User: The target is a polyketide cyclase from an unclassified Campylobacter.

Target sequence: MATCTTTSKINCDIKRVWQVVTSFKECVWRSDLKETKILDETHFVEISKNSRQTNFKITLCKPYERLELEIENESIKGSWIGNFKEENSQTILNFTENIKPKNIFLAPILYFYLKKQQNLYISDLKRALNC

Starting nanobody, numbered sequentially along the chain: QVQLQESGGGLVQAGGSLRLSCAASGRTSSLNAMGWFRQAPGKEREFVATVSLDTGRTVYADFVKGRFTLSRDNAKNMVYLQMNSLKPEDTAVYYCGAGNIAPLGTDEDYYYYWGQGTQVTVSS

Modelled complex:
């Protein structure tokens, strides 16, 4: 089990940030994704540029406060928790991933992989918001 | 950028029917839900009905009790609220709301875009 948490301050109001994060159908802002597929109200699939599929389930959605997802693909299973707070017309993000490897050879590198993916996500998000 | 326009409101006698329409235009491909809220004078806006644009599943407020039916036409980016057996207490401004959050919510915070509203008046 690897736990990876990032905190970031975005110079945008919380409604804009929330709208981008929760618009799962629109993946162009994600530099690592080729496509997303919506399966139903709580399930979607991300397809990476190298064609890896990752399944997501929305397990909690409190607008402008908290989003919880279950994550699973052939290599990993776990959860993602996003907390959102607005301060002085800026948004404070706290994202936590709790991931278990399905392959023992992944275990030694899992934390650094997750940290790299979190950093890419935050970088892409800031670019999409342009604020 | 999504614009919503309601239509179909009006004056009707108790027991009558009305059909409300909401047209969405602009970048509608990101929308996951469209729904109806209403606001009577001096009251807070309250949930009426919502539909998933992806699955067609509908959720209704308890006070509807089978009198209203929400339907969608994704090709036209339209939702319709068929209101039957109308009562004077149904008198309100009816607002169309749209959101991009996949789980259907009954709180107005789930809906980011709003129309101007259409008046429904039910006389006794």
């Amino acid at each position: 089990m690897a736990t990876c948490t990032t905190t970031s301050k975005i110079n945008c109001d919380i409604k804009r940030v929330w709208q981008v994060v929760t618009s799962f159908k629109e993946c162009v802002w994600r530099s690592d994704l080729k496509e997303t597929k919506i399966l139903d109200e709580t399930h979607f699939v991300e397809i990476s540029k190298n064609s890896r599929q990752t399944n997501f389930k929305i397990t909690l959605c409190k607008p402008y406060e908290r989003l919880e997802l279950e994550i699973e693909n052939e290599s990993i299973k776990g959860s993602w928790i996003g907390n959102f707070k607005e301060e002085n017309s800026q948004t404070i993000l706290n994202f936590t991933e709790n991931i278990k490897p399905k392959n023992i050879f992944l275990a030694p590198i899992l934390y650094f992989y997750l940290k790299k993916q979190q950093n890419l996500y935050i970088s892409d998000l800031k670019r999409a918001l342009n604020c | 950028q999504v614009q919503l326009q309601e239509s179909g409101g009006g004056l009707v006698q108790a027991g009558g029917s009305l059909r409300l329409s909401c047209a969405a235009s602009g970048r509608t491909s990101s929308l996951n839900a469209m729904g109806w809220f209403r606001q009577a004078p001096g009251k807070e806006r309250e949930f009426v009905a919502t539909v998933s644009l992806d699955t067609g599943r509908t959720v209704y407020a308890d006070f509807v009790k089978g009198r209203f039916t929400l339907s969608r036409d994704n090709a036209k980016n339209m939702v319709y609220l068929q209101m039957n057996s109308l009562k004077p207490e149904d008198t309100a401004v009816y607002y169309c709301g749209a959101g991009n959050i996949a789980p259907l919510g009954t709180d107005e915070d789930y809906y980011y875009y709003w129309g101007q509203g259409t008046q429904v008046t039910v006389s006794s």

Reply: All structures and binding outcomes here are computed rather than measured.

User: The first step is D54E/I101P/P103L/Y112M. The binder's Asp54 forms a salt bridge with target Lys25, while its Ile101 touches Trp18 and Pro63, its Pro103 touches Ile58, and its Tyr112 touches Lys15 and Gln19. What happens?

Reply: Computed binding goes down sharply, so the starting design remains the parent. No reliable binding arrangement emerges. Proline may distort the CDR3 loop, but no single substitution can be blamed.

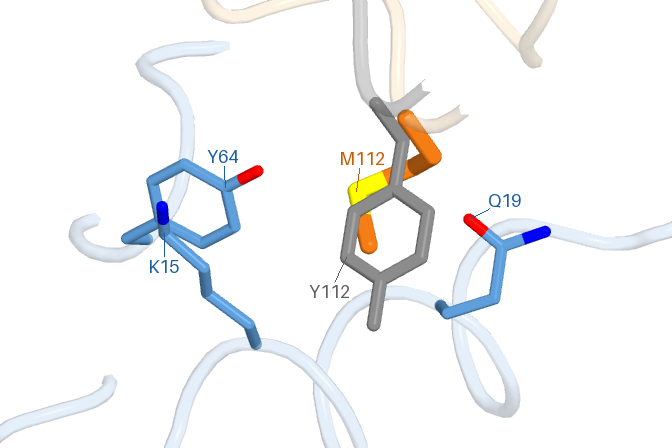
Y112M near target Lys15, Gln19 and Tyr64, with the old side chain gray, the new one orange and target residues blue. Only one of the repeated predictions is pictured each time, with dashes for its possible hydrogen bonds; some don't hold up in repeat predictions, and the text doesn't count them.

User: What about S30A/L31M/A102V/D109G? On the target, Glu26 meets Ser30, Lys25 hydrogen-bonds to the Leu31 backbone, Glu41 meets Ala102, and Pro63 and Tyr64 meet Asp109.

Reply: This ranks far worse and is dropped. Its placement is too uncertain for contacts to explain why.

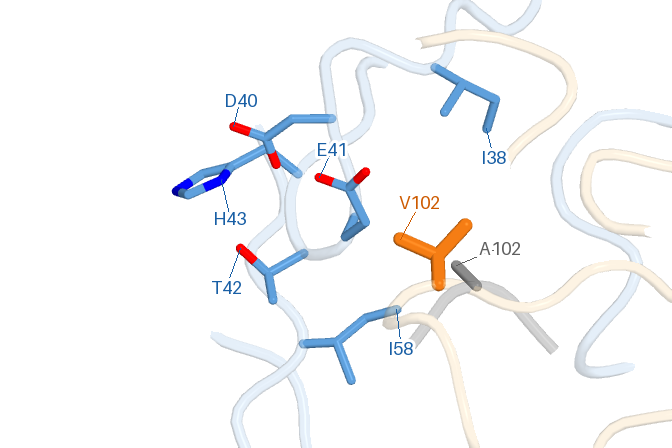
A102V near target Ile38, Glu41 and Ile58.

User: And L31R/R57M? Besides the Leu31 backbone bond, this involves Arg57, which forms a salt bridge with target Glu41.

Reply: It is expected to be a much weaker binder, so the parent stays. There is no dependable model of the complex, though losing the charge opposite Glu41 may contribute.

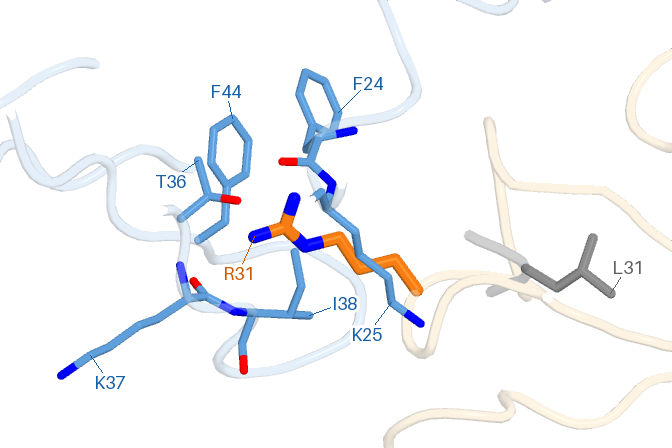
L31R laid onto the parent's pose, near target Phe24, Lys25 and Ile38.

User: Next is L31N/N100S/P103T/Y112F. Asn100 hydrogen-bonds to target Ser23 and the Gln19 backbone; the others contact target Lys25, Ile58, Lys15 and Gln19.

Reply: It ranks far worse and is set aside. With no trustworthy pose, the cause is unresolved.

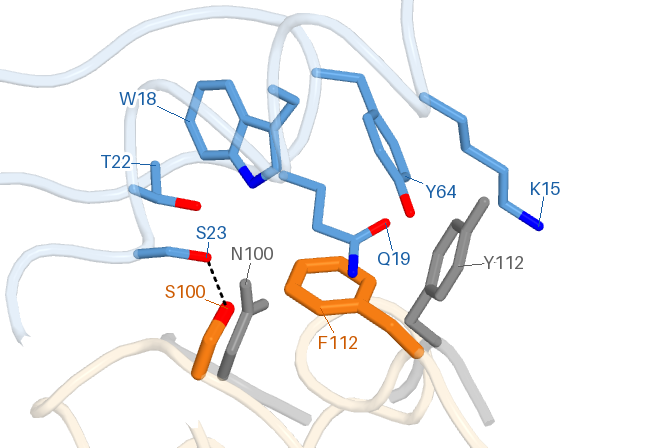
Y112F and N100S near target Trp18, Gln19 and Ser23.

User: How does D54N/T55I/D109G/Y110L fare? Asp54 pairs with target Lys25, and Thr55 touches target Asp40 and hydrogen-bonds to Glu41. Asp109 and Tyr110 rest on target Pro63, with Tyr110 also hydrogen-bonding to the Cys61 backbone.

Reply: Computed binding falls steeply, and the parent is kept. The variant cannot be placed reliably, perhaps because several polar interactions are disturbed together.

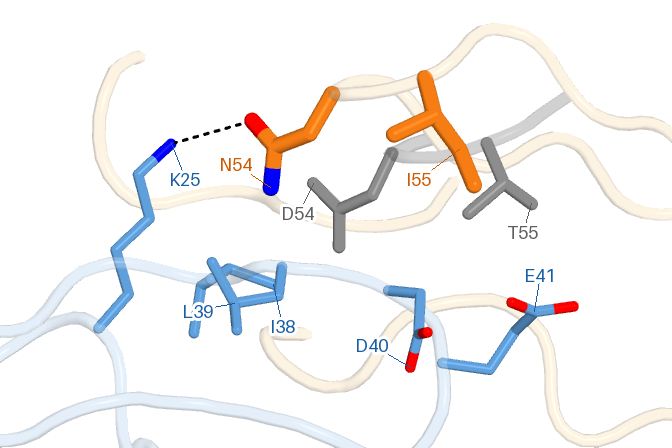
T55I and D54N near target Lys25, Asp40 and Glu41.

User: What does A102F do alone? Ala102 touches target Glu41.

Reply: It is expected to be a stronger binder and becomes the parent. Phe102 reaches target Phe24, Ile58 and Cys61, probably burying a hydrophobic patch that alanine is too short to cover. Nearby, Ile101 loses contact with target Trp18 and Pro103 with target Ile58, while the Leu104 backbone gains a hydrogen bond to target Glu41.

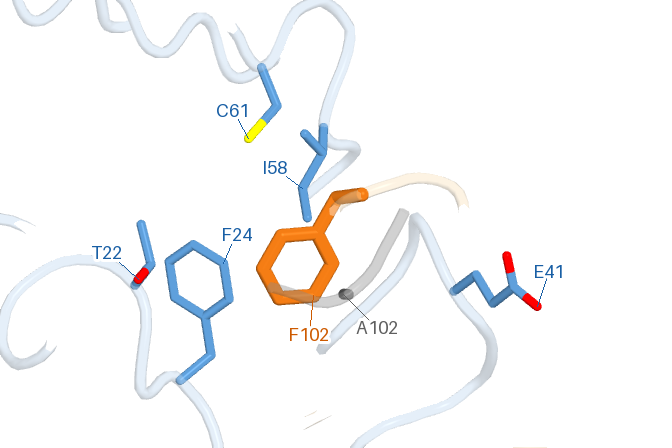
A102F near target Phe24, Ile58 and Cys61.

User: Then N32A/F102L? Asn32 only grazes target Lys25, and Phe102 sits on that patch.

Reply: Computed binding goes up, and both substitutions carry forward. Leu102 contacts target Phe24, Ile38, Glu41, Phe44 and Ile58, while Ala32 stays marginal. Branched leucine may fit the patch better than a flat ring, although its effect is not separated from that of N32A.

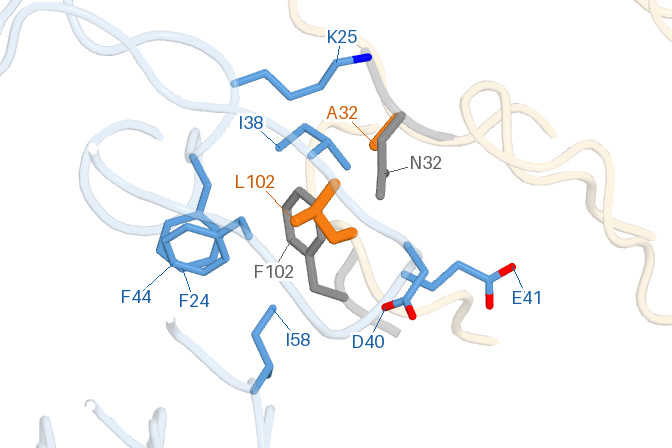
F102L and N32A near target Phe24, Lys25, Ile38 and Phe44, with the old binder laid onto the new pose.

User: What about R57K/L102S/L104F/D109R? Leu102 covers the patch, Arg57 and Leu104 contact target Glu41, and Asp109 lies against target Pro63 and Tyr64.

Reply: It ranks far worse and is discarded. Ser102 hardly reaches the target, and Lys57 and Phe104 touch Glu41, but the salt bridge there is gone. Arg109 gains one with target Glu65, which apparently cannot offset losses such as uncovering the patch.

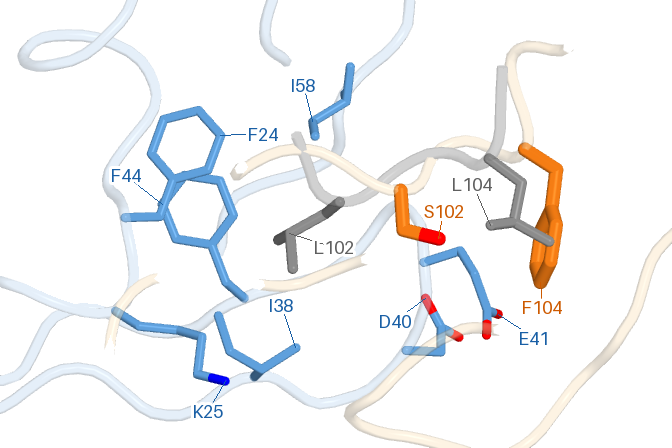
L102S and L104F near target Phe24, Glu41 and Ile58.

User: And L104F by itself, where leucine leans on target Glu41?

Reply: Computed binding goes down, so leucine stays. Phe104 still touches Glu41, while binder Arg57 loses its packing there. The ring may crowd its neighbor, but the contacts offer no clear explanation.

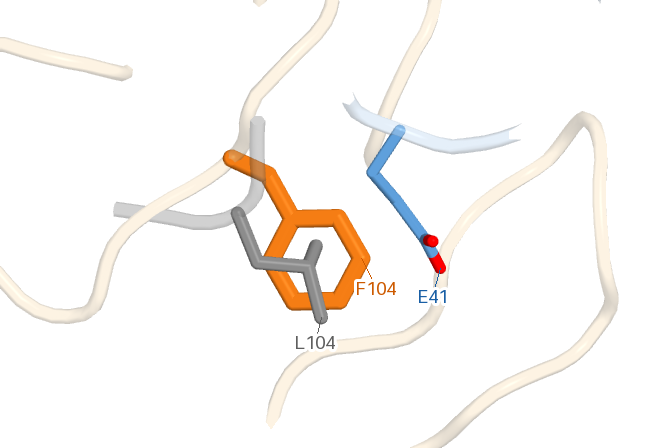
L104F beside target Glu41.

User: Next is D54G. Asp54 has its salt bridge with target Lys25 and also touches Ile38.

Reply: A weaker binder is expected, and aspartate is retained. Gly54 makes no lasting contact, and binder Thr55, Arg57 and Leu104 lose packing against target Glu41. The charge pair likely helps hold CDR2 in place.

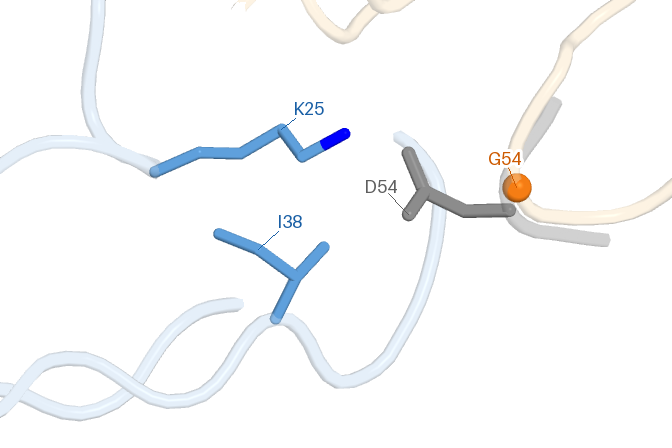
D54G near target Lys25 and Ile38.

User: How about D54E/R57K/L102N/L104Y? The old residues supply the salt bridges to target Lys25 and Glu41, the patch contacts and further packing on Glu41.

Reply: This ranks far below the parent, which stays. No convincing pose emerges. Both charges are conserved, so polar Asn102 is a plausible culprit, though it is not tested alone.

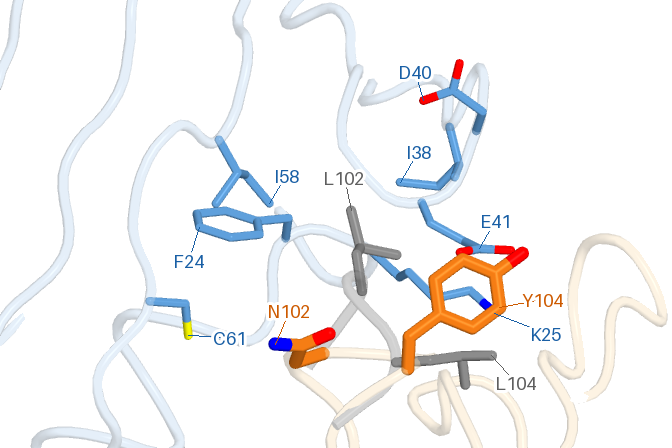
L102N and L104Y laid onto the parent's pose, near target Phe24, Glu41 and Ile58.

User: What does I101D do? In this parent, Ile101 lies against target Trp18 and Cys61.

Reply: Computed binding drops sharply, so isoleucine is kept. The complex is not modelled reliably. Burying a carboxylate against these largely nonpolar residues probably costs too much in lost hydration.

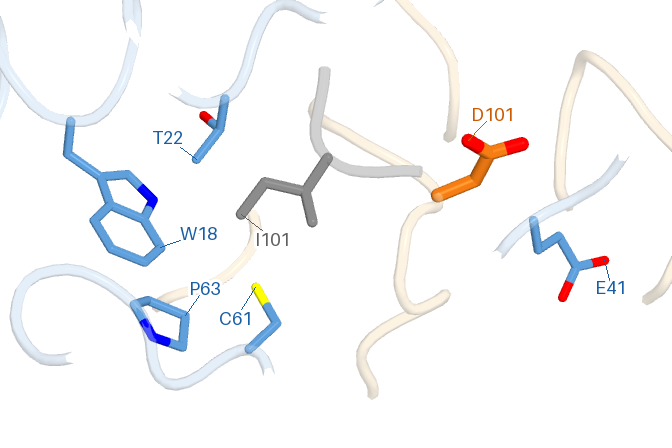
I101D laid onto the parent's pose, near target Trp18, Cys61 and Pro63.

User: And S30Y/L31Y? Ser30 touches target Glu26, and the Leu31 backbone bonds to target Lys25.

Reply: The pair ranks far worse and is dropped. Its placement is uncertain; two bulky rings may not fit this part of CDR1.

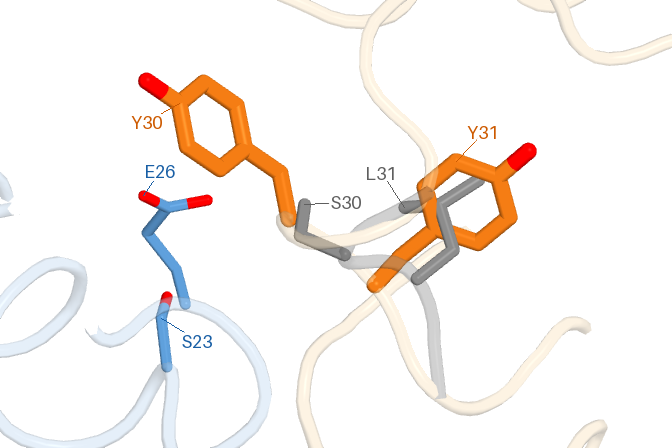
S30Y and L31Y near target Ser23 and Glu26.

User: What about L102S/P103I/L104F/Y110F? In order, the old residues contact the target's hydrophobic patch, Ile58, Glu41, and Cys61 with Pro63.

Reply: It is expected to be a far weaker binder, leaving the parent unchanged. Ser102 trades the patch for a hydrogen bond to the target's Glu41 backbone, and Ile103 touches target Thr42 and Ile58. Phe110 keeps Pro63 but lacks the hydroxyl to bond with Cys61. The losses at 102 and 110 may both matter.

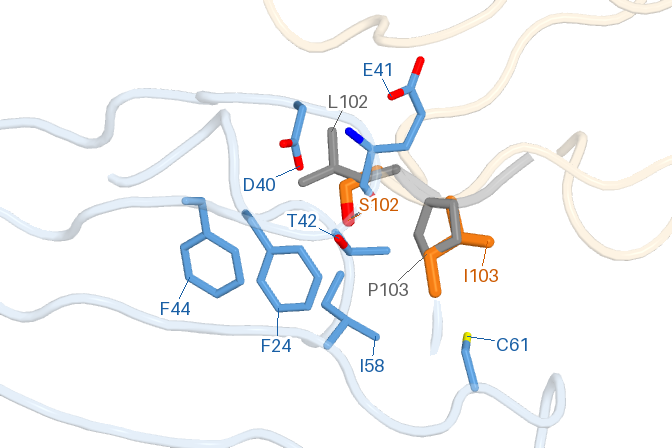
L102S and P103I near target Phe24, Glu41, Thr42 and Ile58.

User: And Y110S alone? Tyr110 hydrogen-bonds to the target's Cys61 backbone and rests on Pro63.

Reply: Computed binding goes far down, so tyrosine stays. Ser110 only brushes Pro63, and the bond disappears. A hydroxyl seems insufficient without the ring that positions it and supplies packing.

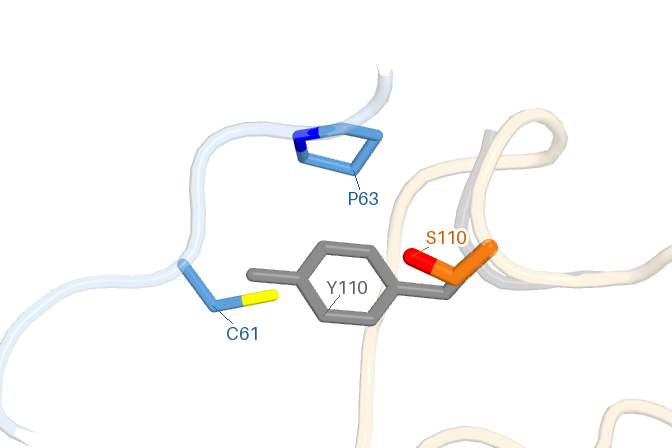
Y110S near target Cys61 and Pro63.

User: Next is S29A/N100S/P103F/Y112F. Ser29 hydrogen-bonds to target Glu26, Asn100 to target Gln19 and Ser23, and Tyr112 now to target Trp18 and Thr22. Pro103 touches target Ile58.

Reply: This ranks better and becomes the parent. Phe103 lies against target Thr42 and Cys61 and forms a backbone-to-backbone hydrogen bond with Glu41. Phe112 stays against Trp18 and Gln19, Ser100 touches Ser23, and Ala29 makes little contact. Replacing proline frees a backbone NH, which with the added ring may outweigh the lost hydrogen bonds, but no substitution is isolated. N100S and Y112F also appear in the fourth step, so a poorly ranked combination need not rule out its members.

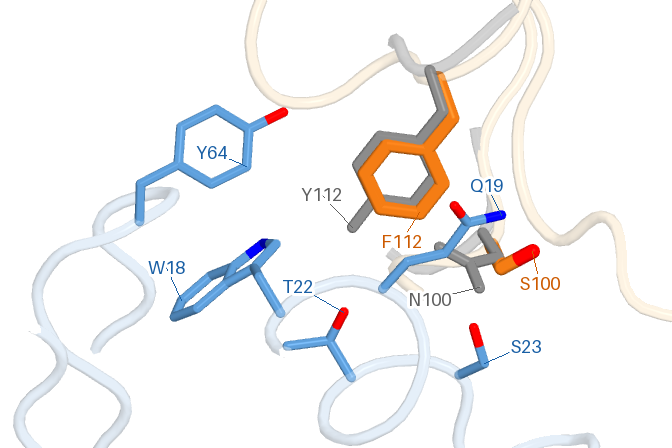
Y112F and N100S near target Trp18, Gln19, Thr22 and Ser23.

User: How does D54M/Y110I compare? Asp54 contacts target Lys25 and Ile38, and Tyr110 contacts target Cys61 and Pro63.

Reply: It ranks far worse and is not kept. Met54 touches both partners but cannot form the salt bridge, while Ile110 loses Cys61 and scarcely reaches Pro63. Nonpolar bulk apparently cannot replace these specific interactions.

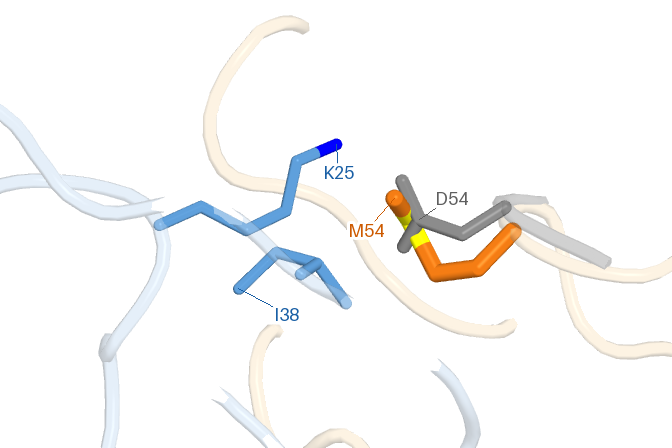
D54M near target Lys25 and Ile38.

User: Which design ranks best overall?

Reply: The one carrying S29A/N32A/N100S/A102L/P103F/Y112F. It is expected to be a much stronger binder than the start, and its interface is confidently predicted.

Its sequence: QVQLQESGGGLVQAGGSLRLSCAASGRTASLAAMGWFRQAPGKEREFVATVSLDTGRTVYADFVKGRFTLSRDNAKNMVYLQMNSLKPEDTAVYYCGAGSILFLGTDEDYYFYWGQGTQVTVSS

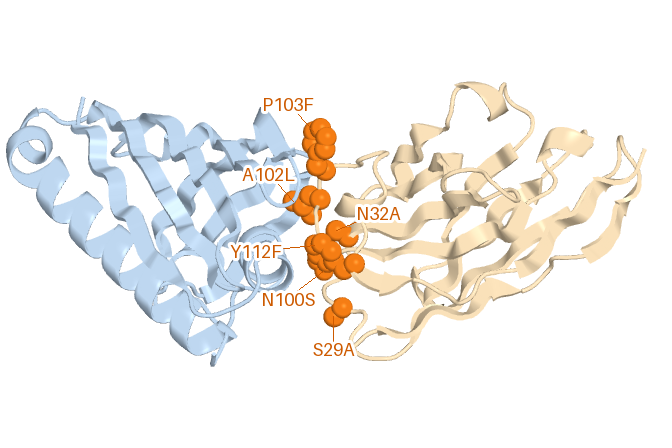
The final complex, with the target pale blue, the binder pale orange and side chains that differ from the start as orange spheres.

User: What does this target want from a binder?

Reply: The predictions favor a hydrophobic CDR3 center: Ile101 against target Trp18 and Cys61, and a sizeable nonpolar residue such as leucine at 102, covering target Phe24, Ile38, Phe44 and Ile58. They also favor tyrosine at 110, whose ring and hydroxyl engage target Pro63 and the Cys61 backbone. Phenylalanines at 103 and 112 fit, though their support comes from a combined step.

In CDR2, the models favor aspartate at 54 opposite target Lys25, with binder Ser52, Thr55 and Arg57 around target Glu41. They disfavor aspartate at 101, serine at 110, glycine at 54 and phenylalanine at 104. On evidence from combinations only, they also argue against small polar residues at 102 and paired tyrosines at 30 and 31.